Student: Which surface of the target, an ABM domain-containing protein from Pseudomonadota, does this binder cover?

The target's sequence: MYVVTVEFVIKPSHLVAFLDAILENAESSLKEEPDCVHFDVCQSHEQPTHFFLYELYNSEMAFQEHLESKHYLEFIQTVGDWVESKEVKVWQRC

The starting 76-residue minibinder: QEEEEEERREERRIRRLIRAARILLGILRSSKDQETREILIPAIRELIRRLQKRGESSEEVRKLIEEAKRYIKRAQ

A model of the two together, with the target as the first chain:
Amino acid sequence: MYVVTVEFVIKPSHLVAFLDAILENAESSLKEEPDCVHFDVCQSHEQPTHFFLYELYNSEMAFQEHLESKHYLEFIQTVGDWVESKEVKVWQRC
Amino acid sequence: QEEEEEERREERRIRRLIRAARILLGILRSSKDQETREILIPAIRELIRRLQKRGESSEEVRKLIEEAKRYIKRAQ
């Protein structure tokens, strides 16, 4: 399985709006993408503006389809100005 | 059909607000750091306002709002 991890650092003034948007994107991904198997949203206890996403896809192509989805594109457009930093990594599930 | 879809969308939005509130309260409850509390308290107050604005009167939401107010008071 194809694993994607994302780390976000968010402007404090937009914490609630970001949390709502990312939870909606996770819900839509799981509901609308048959090949999105898992989507966890985690928030740091020590730095509440830091988020960690753990995403699981059946394939790299499935992840590419996620990146082209309407809900993902709307999410990115919505949160873009709220993001201080974003780091994406890809992995192979063993 | 359109009304039913909008009602389901609104229900999902309320569920997300509840989930968000529980997440932030969990972090506030365990926080010993003043900077973290200064970030979380305004965020939790905004979530409470959003839940109240939607007119949700379910027992779950009322208990959540009451719990949130208690933790904010203790954190200040």
């Amino acid at each position: 399985m194809y694993v994607v991890t994302v780390e976000f650092v968010i402007k404090p003034s937009h914490l609630v709006a970001f949390l709502d948007a990312i939870l909606e994107n996770a819900e839509s991904s799981l509901k609308e993408e048959p090949d999105c198997v898992h989507f966890d949203v985690c928030q740091s206890h020590e730095q509440p503006t830091h988020f960690f996403l753990y995403e699981l896809y059946n394939s790299e192509m499935a992840f590419q389809e996620h990146l082209e989805s309407k809900h993902y594109l709307e999410f990115i457009q919505t949160v873009g100005d709220w993001v201080e930093s974003k780091e994406v990594k890809v992995w192979q599930r063993c | 059909q359109e009304e039913e879809e909008e009602e389901r969308r609104e229900e999902r939005r309320i569920r997300r607000l509840i989930r968000a509130a529980r997440i932030l309260l969990g972090i506030l409850r365990s926080s010993k750091d003043q900077e973290t509390r200064e970030i979380l308290i305004p965020a939790i107050r905004e979530l409470i306002r959003r839940l109240q604005k939607r007119g949700e009167s379910s027992e779950e939401v009322r208990k959540l709002i009451e719990e949130a107010k208690r933790y904010i008071k203790r954190a200040q």

Tutor: Its first two helices cover a target helix, from Leu15 to Lys31, and a neighbouring stretch of strand and loop, from Gln43 to Pro48. All the structures and binding effects we discuss are computed, not measured.

Student: How does A43M fare compared with the starting design?

Tutor: It is predicted to fare far worse. Ala43, in the binder's second helix, only grazes the target's Leu15 and Val16, and with methionine no reliable bound arrangement emerges. There is probably too little room for a long side chain.

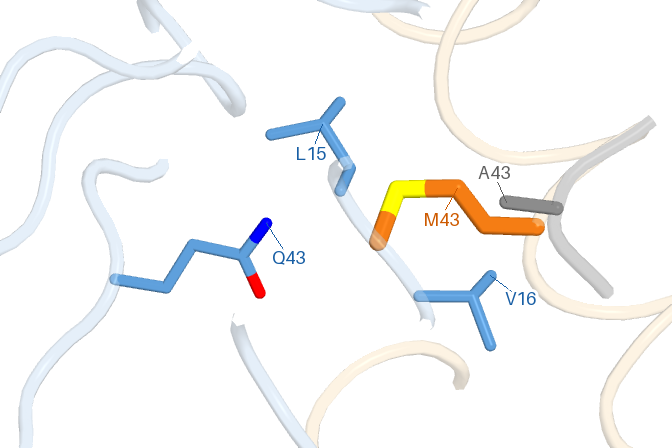
A43M beside the target's Leu15, Val16 and Gln43, with the old side chain gray, the new one orange and target residues blue. Each close-up shows one of several predicted models, with close polar atoms joined by dashes; the text goes by what most predictions agree on, which may be fewer bonds.

Student: Does I39L hurt or help binding?

Tutor: Neither, in the prediction. Ile39, in the binder's second helix, rests on the target's Pro48, and leucine also reaches the target's Pro12 and Leu15. Those extra contacts bring no clear benefit, so the starting design remains the current lead.

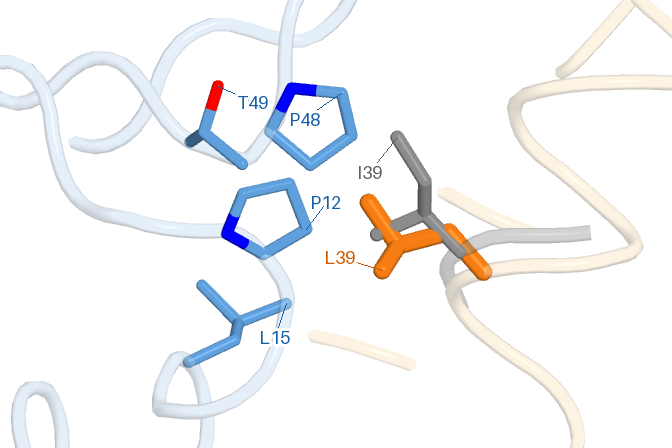
I39L with the target's Pro12, Leu15, Pro48 and Thr49.

Student: What is your best estimate for I23S together with I27L?

Tutor: Binding strengthens, by this estimate, and the variant becomes the current lead. Both mutations are in the binder's first helix. Ile23 lies against the target's Gln43, which serine only brushes, while Leu27 keeps isoleucine's contacts with the target's Gln43 and His45. A small polar residue may suit the glutamine better, or leucine may fit more comfortably, but their effects cannot be separated.

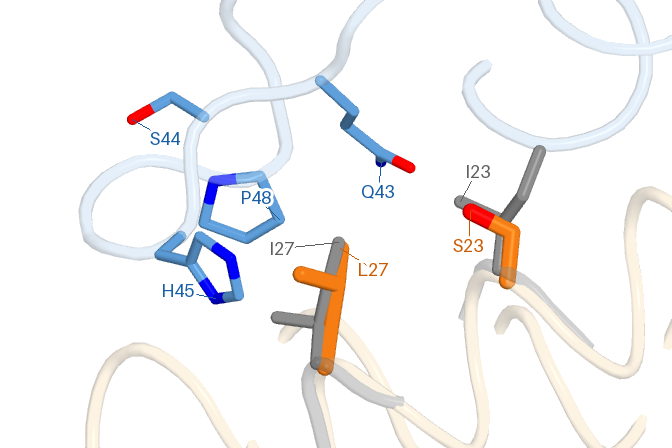
I23S and I27L with the target's Gln43, Ser44, His45 and Pro48.

Student: Suppose S30G and E46D are present. Is this a poorer binder?

Tutor: No, it is predicted to be about as good. Glycine loses the hydrogen bond from Ser30, in the binder's first helix, to the target's His45. In the second helix, aspartate touches the target's Val16 just as glutamate does. The hydrogen bond seems dispensable, unless the mutations offset each other. Neither is kept.

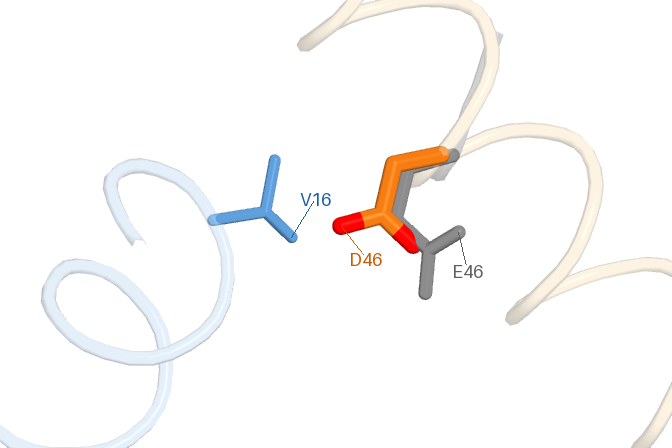
E46D beside the target's Val16.

Student: Does L47V make the association less stable?

Tutor: No, the modelled association becomes more stable, and this is now the current lead. Valine, in the binder's second helix, retains leucine's contact with the target's Val16, and the binder's Ser23 gains a hydrogen bond to the target's Gln43. Perhaps the shorter side chain lets the binder settle closer.

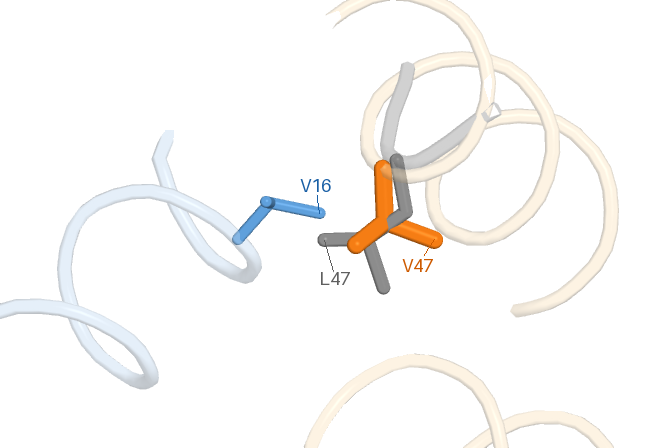
L47V beside the target's Val16.

Student: How does A20I with E59K fare against the current lead?

Tutor: It fares better in the prediction, and both mutations are carried forward. Ala20, in the binder's first helix, touches only the target's Leu19, whereas isoleucine also reaches the target's Asp20 and Leu23. The binder's Ser23 loses its hydrogen bond. Position 59, in the third helix, has no lasting target contact either way. Fuller hydrophobic packing is a plausible explanation, though the charge reversal could contribute.

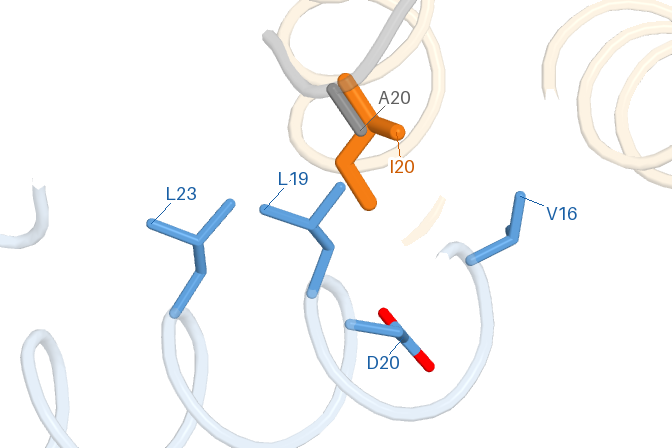
A20I with the target's Val16, Leu19, Asp20 and Leu23.

Student: Is L40Y a help or a hindrance?

Tutor: It hurts predicted binding. Leu40, in the binder's second helix, sits against the target's Pro48. Tyrosine keeps that contact and hydrogen-bonds to the backbone of the target's His45. However, the binder's Leu24, Ser30 and Ile39 lose their respective contacts with the target's Leu19, His45 and Thr49. The larger ring may push the binder out of position.

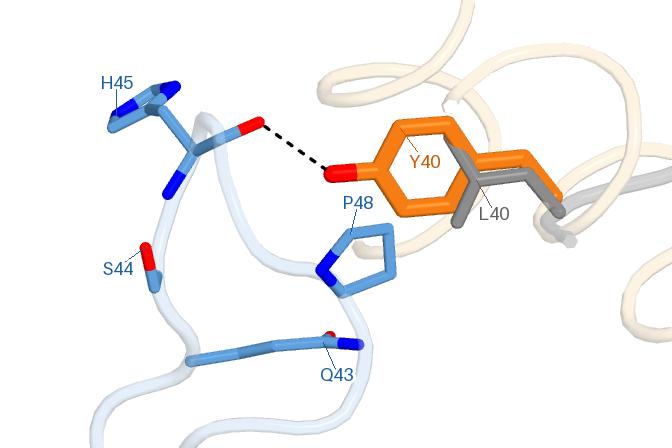
L40Y with the target's Gln43, Ser44, His45 and Pro48.

Student: Would you estimate that T36F with L40Y strengthens, weakens or preserves binding?

Tutor: Weakens, by this estimate. Thr36, in the binder's second helix, touches the target's Pro48, and phenylalanine extends to the target's Glu46 too. The binder's Tyr40 meets that proline without making its hydrogen bond, and the same contacts disappear as with L40Y alone. The added ring does not appear to compensate.

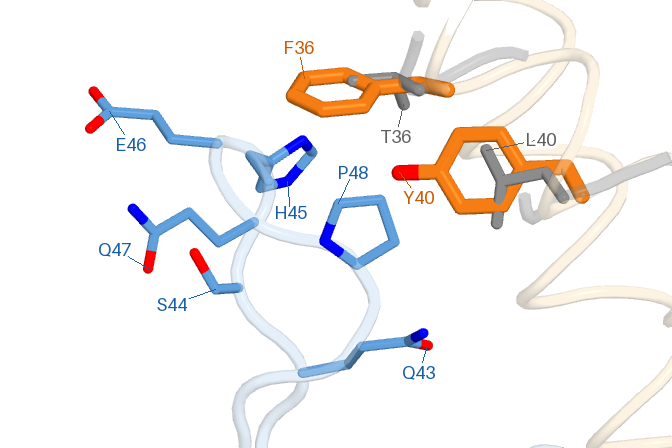
T36F and L40Y with the target's stretch from Gln43 to Pro48.

Student: Suppose L40Y comes with V61A. Does the binder become poorer?

Tutor: Yes, much poorer, as modelled. The binder's Tyr40 contacts the target's Pro48 and His45 backbone, while the binder's Leu24 and Ile39 lose the target's Leu19 and Thr49. Neither valine nor alanine at 61, in the binder's third helix, steadily touches the target, so contacts do not explain the steeper drop. Alanine might loosen the binder's own packing.

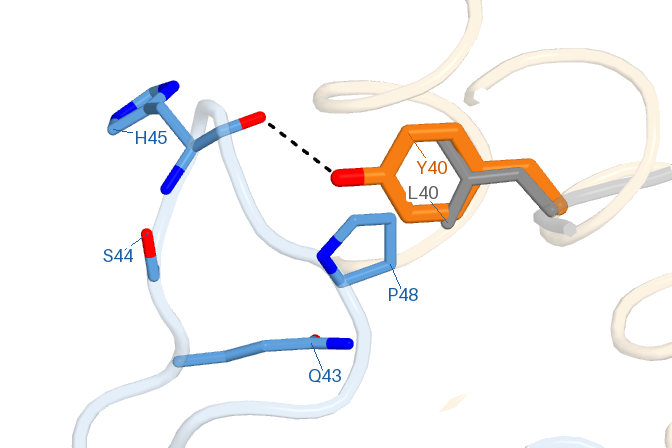
L40Y shown against the target's Gln43, Ser44, His45 and Pro48.

Student: Do E11R and T36F together destabilize the association?

Tutor: Yes, it is predicted to be less stable. Position 11, in the binder's first helix, has no lasting target contact before or after. The binder's Phe36 spreads beyond threonine's partner, the target's Pro48, onto Glu46 and Gln47 in the same loop. An aromatic ring may suit these polar neighbours poorly, but the charge change could also be responsible.

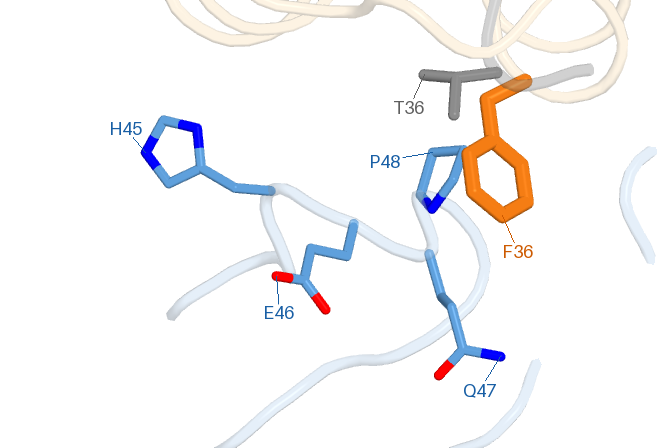
T36F with the target's His45, Glu46, Gln47 and Pro48.

Student: How does the variant with I39L and L40Y fare?

Tutor: Far worse, by prediction. The binder's Tyr40 hydrogen-bonds to the backbone of the target's Ser44 and His45 and still touches Pro48. Leucine at binder position 39 keeps the target's Pro48 but loses Thr49, and the binder's Leu24 parts from the target's Leu19. I39L is neutral in the starting design, so its effect may depend on its neighbours.

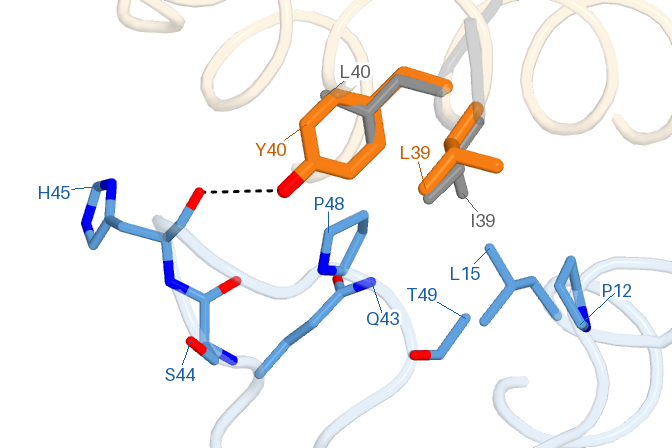
I39L and L40Y with the target's Pro12, Leu15, Gln43, Ser44, His45, Pro48 and Thr49.

Student: Does I39T with E46W hurt or help?

Tutor: It hurts badly in the prediction. Threonine at binder position 39 holds the target's Pro48 but gives up Thr49. Tryptophan at binder position 46 touches the target's Val16, as glutamate does, but the binder's Ala43 and Arg50 lose the target's Leu15 and Val16, respectively. Either reduced hydrophobic surface at 39 or excess bulk at 46 could unseat the second helix.

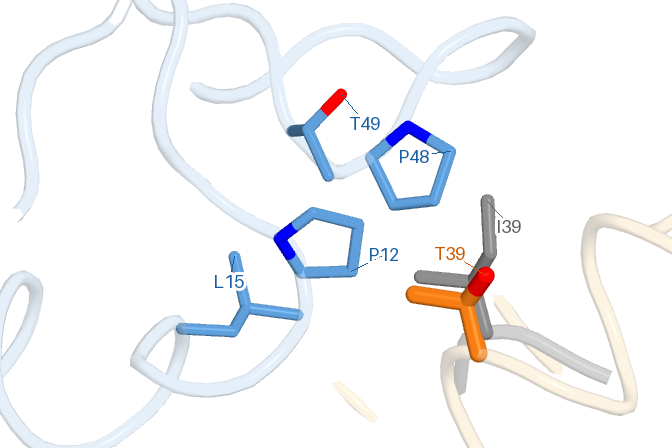
I39T with the target's Pro12, Leu15, Pro48 and Thr49.

Student: What is your estimate for R19K with L40Y?

Tutor: Binding is expected to weaken. At 19, in the binder's first helix, arginine and lysine both carry a positive charge and merely skim the target's Leu23. The binder's Tyr40 shows the same gains and losses as with L40Y alone, making it the likelier cause.

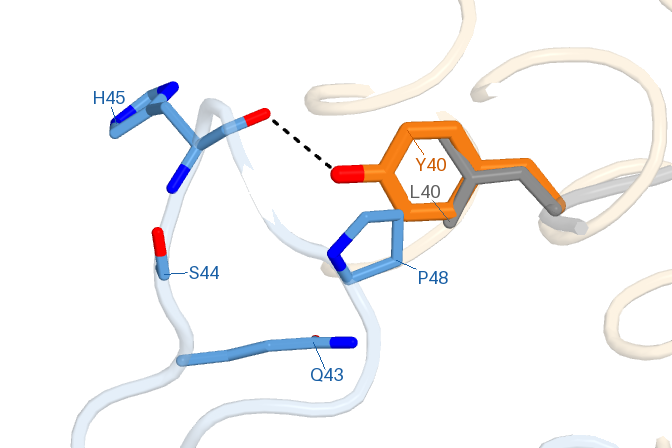
L40Y near the target's Gln43, Ser44, His45 and Pro48.

Student: Suppose I20L is present. Is the binder poorer for it?

Tutor: Yes, far poorer, as computed. Leucine keeps the target's Leu19 and Leu23 but loses its Asp20. The binder's Leu24, Ala43 and Arg50 also lose their respective contacts with the target's Leu19, Leu15 and Val16. Leucine and isoleucine are the same size but branch differently, so shape appears to matter here, with consequences for both helices.

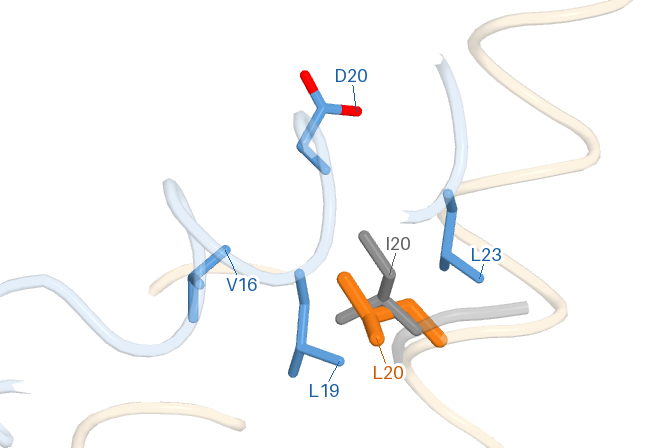
I20L with the target's Val16, Leu19, Asp20 and Leu23.

Student: Does E4P make the association less stable?

Tutor: No, predicted stability is about the same. Neither residue has a steady target contact. Proline usually disrupts helices, but it is probably tolerated this near the start of the binder's first helix. The mutation is not kept.

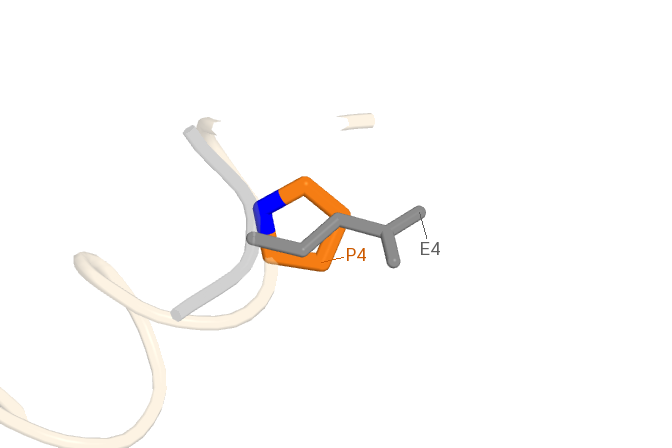
E4P, with no target residue close enough to be drawn.

Student: How does E11R with L40Y compare with the current lead?

Tutor: It is predicted to fare worse. The binder's Arg11, like the glutamate, makes no steady target contact. Its Tyr40 meets the target's Pro48 and His45 backbone, while its Leu24, Ile39 and Ala43 lose the target's Leu19, Thr49 and Leu15, respectively. Again, a hydrogen bond seems poor payment for lost packing.

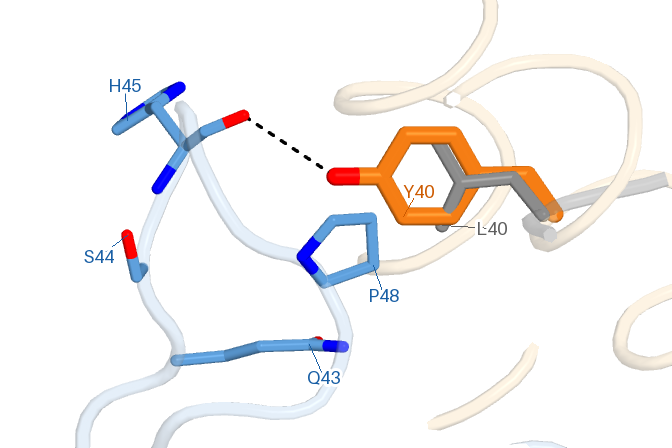
L40Y alongside the target's Gln43, Ser44, His45 and Pro48.

Student: Does A43L hurt or help?

Tutor: It hurts predicted binding severely. In the current lead, Ala43 nestles against the target's Leu15. Leucine adds the target's Val16, but the binder's Leu24 and Ile39 lose the target's Leu19 and Thr49. Together with the methionine result, this suggests a tight space where larger side chains wedge the proteins apart.

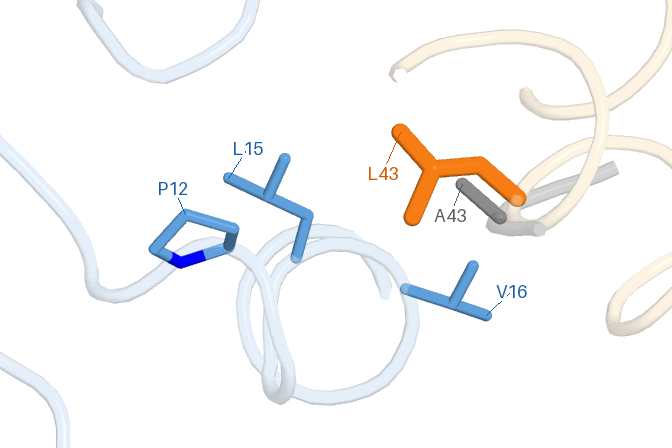
A43L with the target's Pro12, Leu15 and Val16.

Student: Would R16A with L24F strengthen, weaken or preserve binding?

Tutor: It weakens greatly, by this estimate. Arg16, in the binder's first helix, forms salt bridges with the target's Asp20, Glu24 and Glu27, whereas alanine scarcely reaches Asp20. Further along that helix, Phe24 keeps the target's Leu19 and adds its Leu15, Val16 and Gln43. The binder's Ile20 loses the target's Leu23, and the binder's Arg12 moves away from the like-charged target Lys31. Losing the salt bridges is probably costly, but crowding by phenylalanine may share the blame.

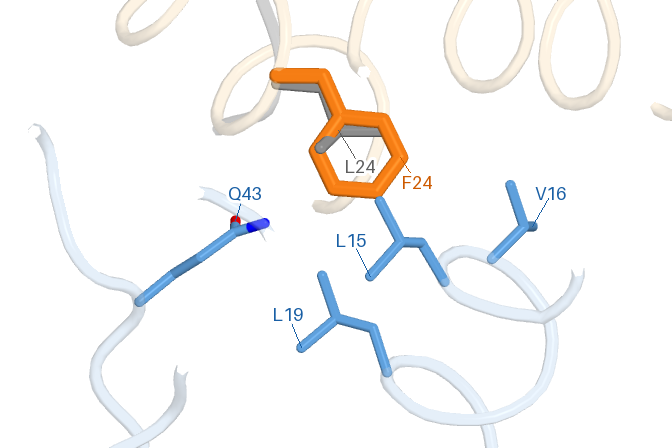
L24F with the target's Leu15, Val16, Leu19 and Gln43.

Student: Which design is best overall?

Tutor: The one carrying A20I, I23S, I27L, L47V and E59K. It is predicted to bind far better than the starting design, with a confidently modelled interface.

Its sequence: QEEEEEERREERRIRRLIRIARSLLGLLRSSKDQETREILIPAIREVIRRLQKRGESSKEVRKLIEEAKRYIKRAQ

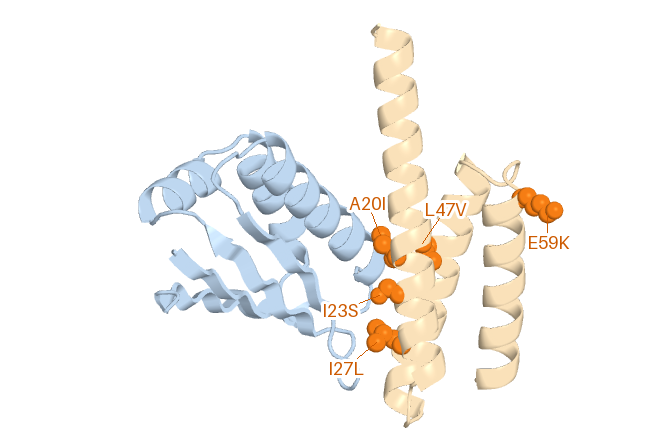
The final complex, with the target pale blue, the binder pale orange and side chains that differ from the start as orange spheres.

Student: What does this target want from a binder?

Tutor: The predictions favor closely fitted hydrophobic side chains beside a charged anchor. On the binder's first helix, that means Arg16 facing the target's acidic patch, Ile20 and Leu24 on the target's Leu19, and the pairing of Ser23 with Leu27 near the target's Gln43. On the second helix, they favor a small Ala43 against the target's Leu15, a compact Val47 against its Val16, and Thr36, Ile39 and Leu40 around its Pro48.

They argue against leucine at binder position 20, bulk at 43 and tyrosine at 40. Aromatic rings at 24, 36 and 46 are also suspect, though they appear only alongside other mutations. An added contact or hydrogen bond seems worthwhile only when both helices stay well seated.